# Minibinder variants against Aeromonas glutamyl-tRNA amidotransferase

Target, glutamyl-tRNA amidotransferase from Aeromonas (possibly one domain): MTELSLLARIKADLLTARKARQANVVSVLNPLVAEASAPGFNDGKRESTDAEVVKVINGFISGIDLCIEKSGGKANESQEFELSLLKQYLPELMPHEELNGIIDGIISKGGYSKISDMKSIMSDLSVHAGRFDGKAAGELVKKKLLGNK

Starting minibinder: SEEEKKEKLIDKFFKLLTKFKQNDDFSKEEYKEFLKVMIKLQKAFGVLTKKDKKKVKKQLKNVEKGNIEGAPDIIRYLGRRALYRLKKKLEQ

Structure prediction before any mutation:
């Protein structure tokens, strides 16, 4: 096994930052590890999955975005550093054409045709969680379902 | 009112967080205020953990003894966790 879990990568980076005395990195990764570890620990003391860790990372990003909004909408240097650091752990999004094809495949395979099928389609799509923008995917699915009539 | 109290705590939290950006020059009084707001905020939203409660109370005792060593790191750690939990709660 040559690949580390996302949580293991973040923990390793935290250790590296502590040894290098990079206080600005430690200050972000330390609370991140604490929150990212909780989903798996609270569910039978297992390791959190990559999808669970991505949710926590996006939660931290959303919190920083809220601070930016409350401060007049312009990120300062500290916030830009924090966002850049957090985003490096997010998986690269799949190309739009790949996402489009996956959604088409799900719709065809499941026989989905109605907006009421949105929940099922998004559930099937969730096996790819972290590799697509959920808002963009939902809009694309909606467009396909409405355009099919 | 309970909602008015929550809004005041949120406003105070963001004001303190804004002051504490890259600034490591916290007064003893500012550090105490931050720690108190942190507990009140998380209690009001029902997200205060026993571990974080103990950490904040330990730090309040240290500050009363004049020990604020490591305060910037603790502020950043607790502030980021509180921000995350607040945002998550507001989205539910």
């Amino acid at each position: 096994m040559t690949e580390l879990s996302l949580l293991a990568r973040i923990k390793a980076d935290l250790l590296t930052a502590r040894k290098a005395r990079q206080a600005n990195v430690v200050s972000v990764l330390n609370p991140l590890v604490a929150e990212a570890s909780a989903p798996g620990f609270n569910d039978g003391k297992r390791e959190s999955t990559d999808a669970e860790v991505v949710k926590v990372i996006n939660g931290f990003i959303s919190g920083i975005d809220l601070c930016i909004e409350k401060s007049g909408g312009k990120a300062n240097e500290s916030q830009e550093f924090e966002l850049s650091l957090l985003k490096q752990y997010l998986p690269e999004l799949m190309p739009h054409e790949e996402l489009n094809g996956i959604i088409d495949g799900i719709i065809s395979k499941g026989g989905y045709s109605k907006i009421s099928d949105m929940k099922s389609i998004m559930s099937d799509l969730s096996v790819h969680a972290g590799r697509f923008d959920g808002k963009a995917a939902g809009e694309l699915v909606k467009k396909k379902l409405l355009g099919n009539k | 009112s309970e909602e008015e109290k929550k809004e005041k705590l949120i406003d105070k939290f963001f004001k303190l967080l804004t002051k504490f950006k890259q600034n490591d020059d916290f007064s003893k009084e500012e550090y105490k205020e931050f720690l108190k707001v942190m507990i009140k905020l998380q209690k009001a939203f029902g997200v205060l953990t026993k571990k974080d409660k103990k950490k904040v109370k330990k730090q309040l005792k240290n500050v009363e003894k004049g020990n604020i060593e490591g305060a910037p790191d603790i502020i950043r750690y607790l502030g980021r966790r509180a921000l995350y939990r607040l945002k998550k709660k507001l989205e539910q």

All structures and changes in binding described here are computed predictions, not measurements.

## Helix 4: positions 73, 80 and 90

The first variant combines Asp73Glu and Arg80Tyr on binder helix 4. Asp73 has no steady target contact. Arg80 lies against the target's Ser27, Val28 and Pro31, hydrogen bonds to the Ser27 backbone and forms a salt bridge with Glu82. Predicted binding goes up relative to the starting design, and this variant becomes the reference.

Glu73, one carbon longer than aspartate, reaches the target's Arg18 to form a salt bridge. Tyr80 packs against Ser27, Pro31 and Glu82, and hydrogen bonds to Glu82. Either mutation could account for the gain.

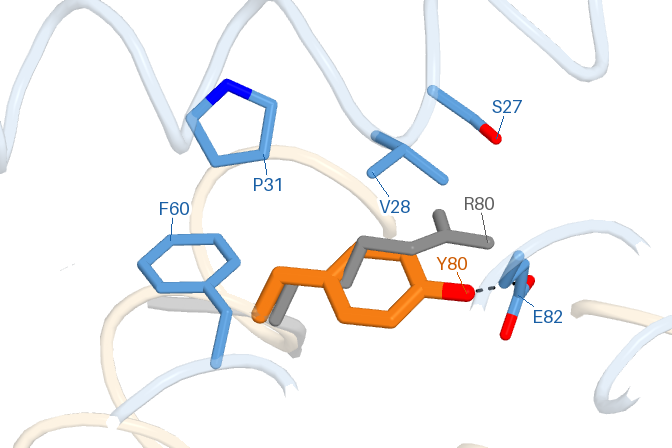
Arg80Tyr near target Ser27, Pro31 and Glu82, with the old side chain gray, the new one orange and target residues blue. Throughout, dashed lines are the polar contacts of just the one model drawn; the text counts only contacts that most of the models share.

The next variant pairs Glu73Asn, at the bridge to target Arg18, with Leu90Gln, at a helix 4 position without steady contact. Put simply, the pair is predicted to make the binder stick less tightly, so the reference stays. Asn73 only grazes the target's Ala23 and Ser27, Gln90 makes no steady contact, and binder Lys87 loses its packing against target Gly63. The missing salt bridge is a plausible cause, though the two mutations are not separated.

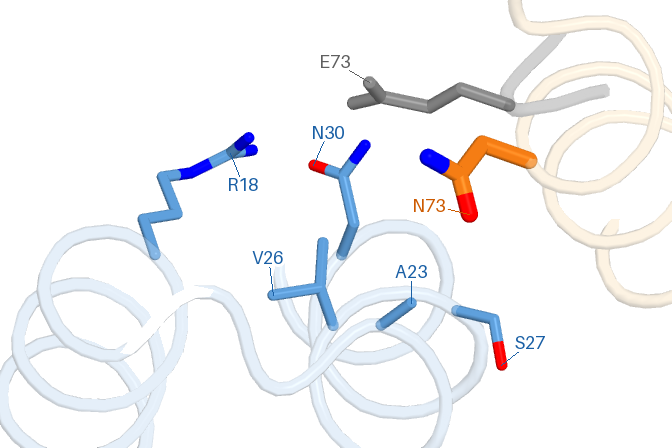
Glu73Asn near target Arg18, Ala23 and Ser27.

## Helix 1: position 14

Phe14Trp enlarges a ring on binder helix 1 that rests against the target's Leu66, Cys67 and Lys70. The predicted outcome is a loss of engagement, and Phe14 stays. Trp14 still touches Leu66 and Lys70 but not Cys67, while binder Tyr80 picks up target Val28. The indole may be too bulky to settle against this stretch of target helix.

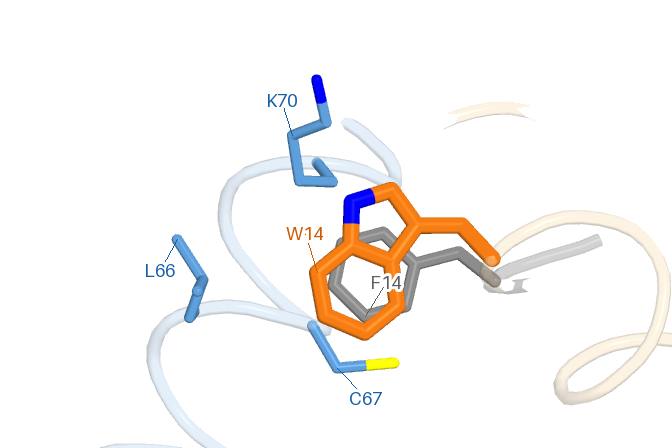
Phe14Trp beside target Leu66, Cys67 and Lys70.

## Helix 4: positions 73 to 83

Arg81Asn replaces a binder residue that packs along the target's Pro31, Ala34 and Glu35 and forms a salt bridge with Glu35. In the prediction, it leaves the binder holding on far less tightly, and it is dropped. The model cannot place this variant with confidence, so there are no new contacts to read. Short, neutral asparagine presumably supplies neither the packing nor the charge of arginine.

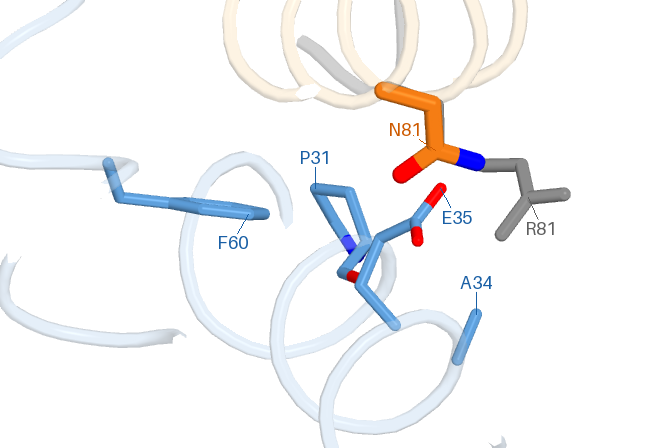
Arg81Asn beside target Pro31, Ala34 and Glu35.

Glu73Ala changes only the binder's partner for target Arg18. The model shows impaired binding, and Glu73 is kept. Ala73 has no steady target contact. This single mutation suggests that the glutamate contributes in its own right, and it fits the result with asparagine, which also lacks the negative charge.

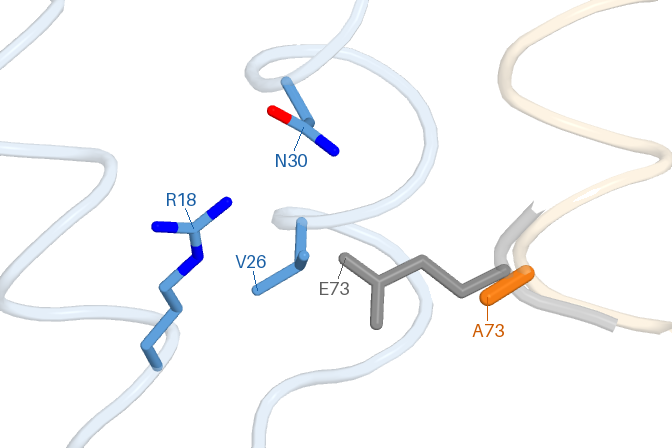
Glu73Ala near target Arg18, Val26 and Asn30.

Tyr77Ser and Leu83Ile come together. Binder Tyr77 covers the target's Asn30, Pro31 and Ala34, while Leu83 sits against Gly63 and Cys67. The variant is predicted to fall far short of the reference and is discarded. No reliable bound arrangement emerges. Serine gives up a broad aromatic surface, and isoleucine branches closer to the backbone, which may fit poorly, but neither can be blamed individually.

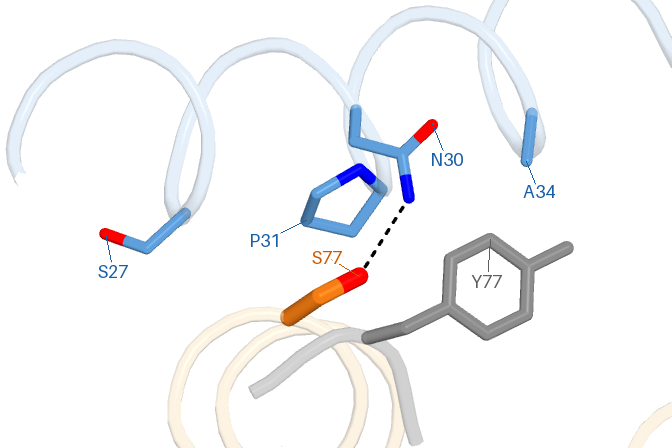
Tyr77Ser beside target Asn30, Pro31 and Ala34.

## Helix 1: position 11

Asp11His alters a binder residue that just brushes the target's Lys70. Computed binding goes down, so Asp11 remains. His11 has no steady contact with the target. The original contact is too faint to explain much, although a negative charge near the lysine may help even without close packing.

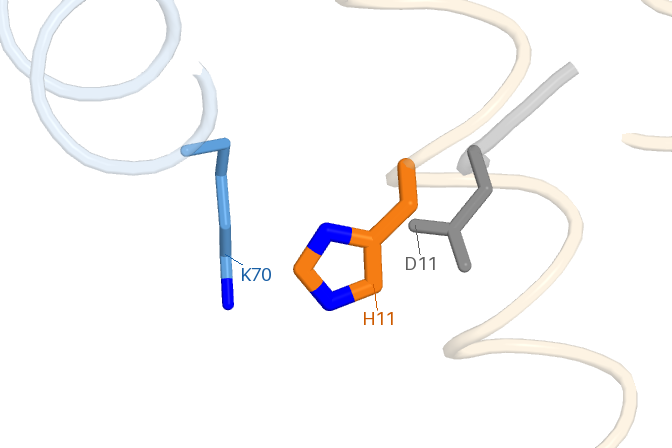
Asp11His near target Lys70.

## Helix 4: position 80

Tyr80Met swaps out the binder ring that touches the target's Ser27 and Pro31 and hydrogen bonds to Glu82. This mutation is predicted to make the binder stick more tightly, and the variant becomes the reference.

Met80 keeps the Pro31 contact and reaches the target's Phe60 and Ile64, while binder Leu83 also gains Ile64. A flexible, nonpolar side chain seems able to enter a hydrophobic patch that neither tyrosine nor arginine packs against. That burial apparently outweighs the lost hydrogen bond.

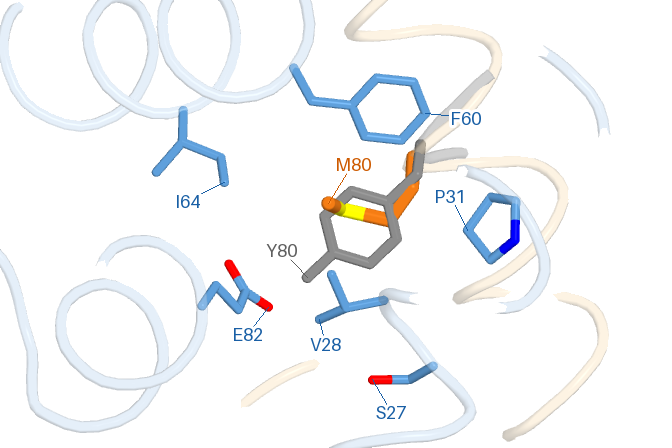
Tyr80Met among target Pro31, Phe60, Ile64 and Glu82.

## Helix 1: positions 18 and 21, with position 90 on helix 4

Lys21Asn changes a binder lysine that packs against target Glu82 and forms a salt bridge with it. The predicted outcome is a loss, and Lys21 is retained. Asn21 makes only glancing contact with the target's Asn76 and Gln79. Elsewhere, binder Thr18 gains a hydrogen bond to Ser71 and Met80 touches Val28, while Leu83 loses Ile64. The added contacts evidently do not compensate, probably because the charge pair matters more.

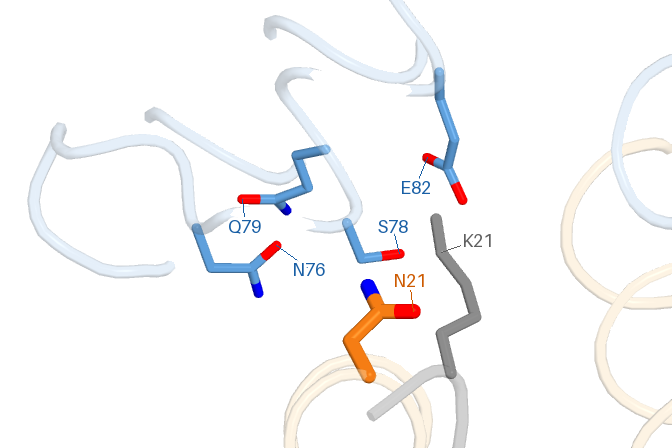
Lys21Asn near target Asn76, Gln79 and Glu82.

Thr18Leu and Leu90Ala alter two lightly engaged binder residues. Thr18 skims the target's Cys67, Asn76 and Gln79, and Leu90 skims Leu66. The pair is expected to leave the binder less tightly bound and is not carried forward.

Leu18 packs against target Cys67, Lys70 and Ser71, but Ala90 has no steady contact. Binder Leu83 also loses Ile64, and Lys87 loses Leu66. Extra packing on helix 1 may come at the expense of helix 4, though either mutation could be responsible.

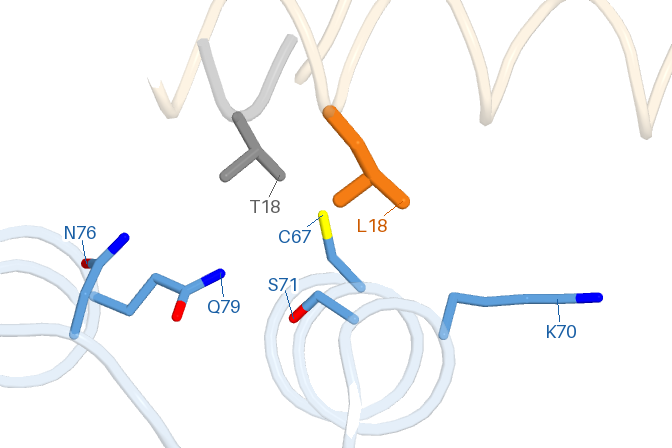
Thr18Leu near target Cys67, Lys70 and Ser71.

## Helix 4: positions 81 and 91

Arg81Glu reverses the charge of the binder residue that lies along target Pro31 and Ala34 and pairs with Glu35. The model shows severely impaired binding, and Arg81 stays. As with asparagine, the binder cannot be confidently positioned. Glutamate would likely repel Glu35, but the neutral replacement also fares very poorly, so losing arginine's reach and positive charge may be explanation enough.

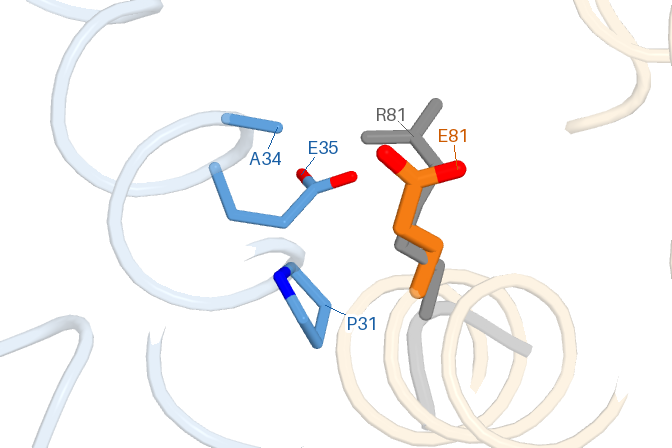
Arg81Glu beside target Pro31, Ala34 and Glu35.

Glu91Gln neutralizes a residue near the binder's C-terminus that lightly touches target Ser62. The variant roughly matches the reference in predicted binding, and Glu91 is kept. Gln91 has no steady contact, suggesting that this marginal interaction contributes little in the current reference.

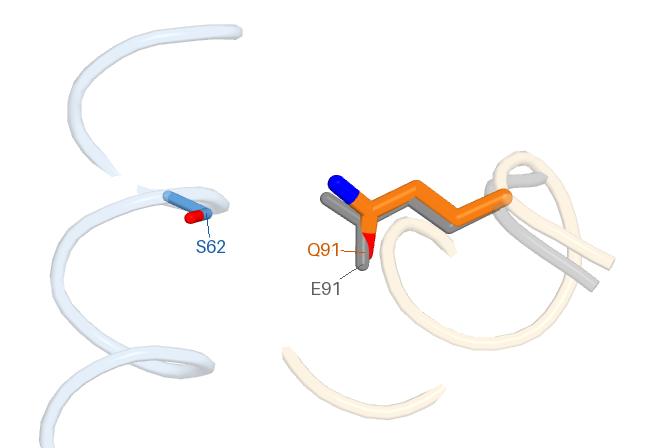
Glu91Gln near target Ser62.

## Both helices: positions 18 and 80

Thr18Asn is combined with Met80Arg. Binder Thr18 is in faint contact with the target's Cys67, Asn76 and Gln79, and Met80 packs against Pro31, Phe60 and Ile64. Predicted binding goes sharply down, and the reference is unchanged.

Asn18 just reaches target Ser71. Arg80 recovers its starting contacts, including the Ser27 backbone hydrogen bond and the Glu82 salt bridge, but does not pack against Phe60 or Ile64. Binder Leu83 loses Ile64 too. This fits a preference for nonpolar packing at position 80, although Asn18 may share in the loss.

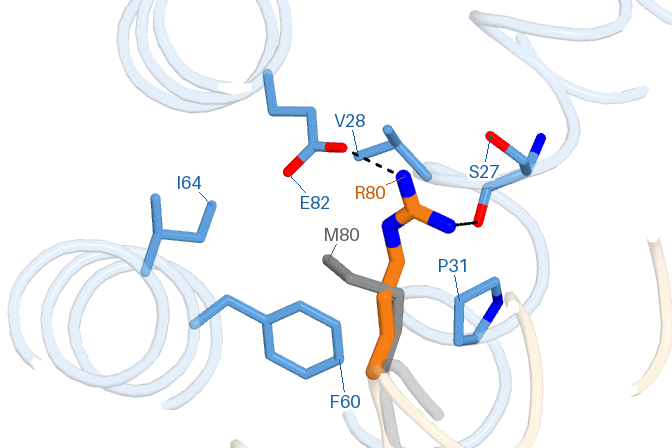
Met80Arg among target Ser27, Phe60, Ile64 and Glu82.

## Helix 1 and the following loop: positions 14, 22 and 25

Phe14Val shrinks the binder side chain resting on target Leu66, Cys67 and Lys70. It is predicted to make the binder stick more tightly, and this variant becomes the reference.

Val14 keeps Cys67 and Lys70 but gives up Leu66. Binder Glu7 gains a salt bridge with target Lys70 and Glu91 a hydrogen bond to Ser62, while Leu83 loses Ile64. With valine ahead of phenylalanine and tryptophan behind it, the likely explanation is that less bulk lets the binder settle into a position where other residues can engage.

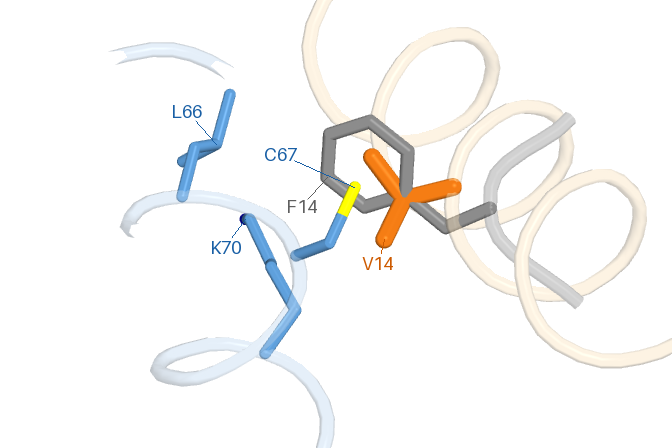
Phe14Val beside target Leu66, Cys67 and Lys70.

Gln22Ala comes with Asp25Glu. Binder Gln22 packs against Asn76 in a target loop, while Asp25, in a binder loop, has no steady contact. The predicted outcome is essentially no change, and neither mutation is adopted. Ala22 retains a slight touch on Asn76 and Glu25 remains unengaged, so this edge of the interface appears tolerant.

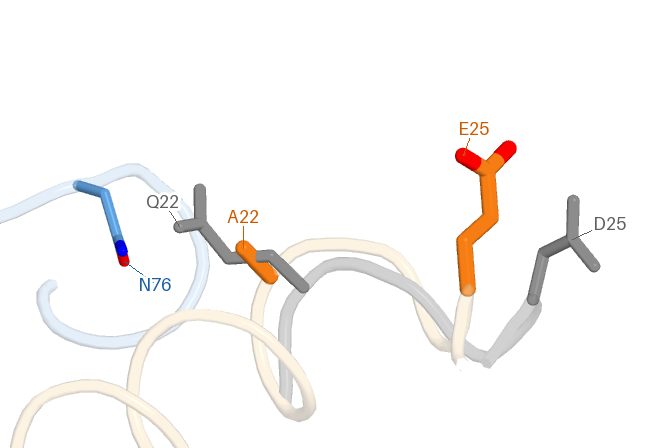
Gln22Ala and Asp25Glu, shown with target Asn76.

## What the target favors

The best design overall carries Phe14Val, Asp73Glu and Arg80Met. It has a confidently modelled interface and is predicted to bind far better than the starting minibinder.

Final sequence: SEEEKKEKLIDKFVKLLTKFKQNDDFSKEEYKEFLKVMIKLQKAFGVLTKKDKKKVKKQLKNVEKGNIEGAPEIIRYLGMRALYRLKKKLEQ

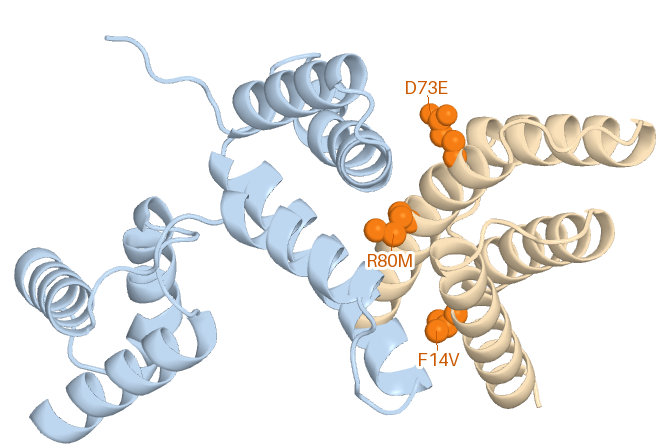
The final complex, with the target pale blue, the binder pale orange and side chains that differ from the start as orange spheres.

Binder helix 4 carries most of the interface. The predictions favor a flexible, nonpolar methionine at position 80, against the target's Pro31, Phe60 and Ile64, and a long, positive arginine at 81, against Glu35. Tyr77 and Leu83 are best kept, though they are only tested together. Tyr84, on target Glu35, Val56, Gly59 and Phe60, and Arg85, paired with Glu35, also sit in the interface but are never varied, and neither are Arg76 or Lys87. Glutamate is favored at 73, although its bridge to target Arg18 is not among the final model's steady contacts.

On binder helix 1, the predictions favor a small hydrophobic residue at 14, acidic residues around target Lys70 (Asp11 and the untested Glu7), and Lys21 opposite target Glu82. Positions 22, 25 and 91 appear to tolerate the mutations tried. The changes to avoid are extra bulk at 14, removal of the charge at 11, 21, 73 or especially 81, and probably a return to a polar side chain at 80.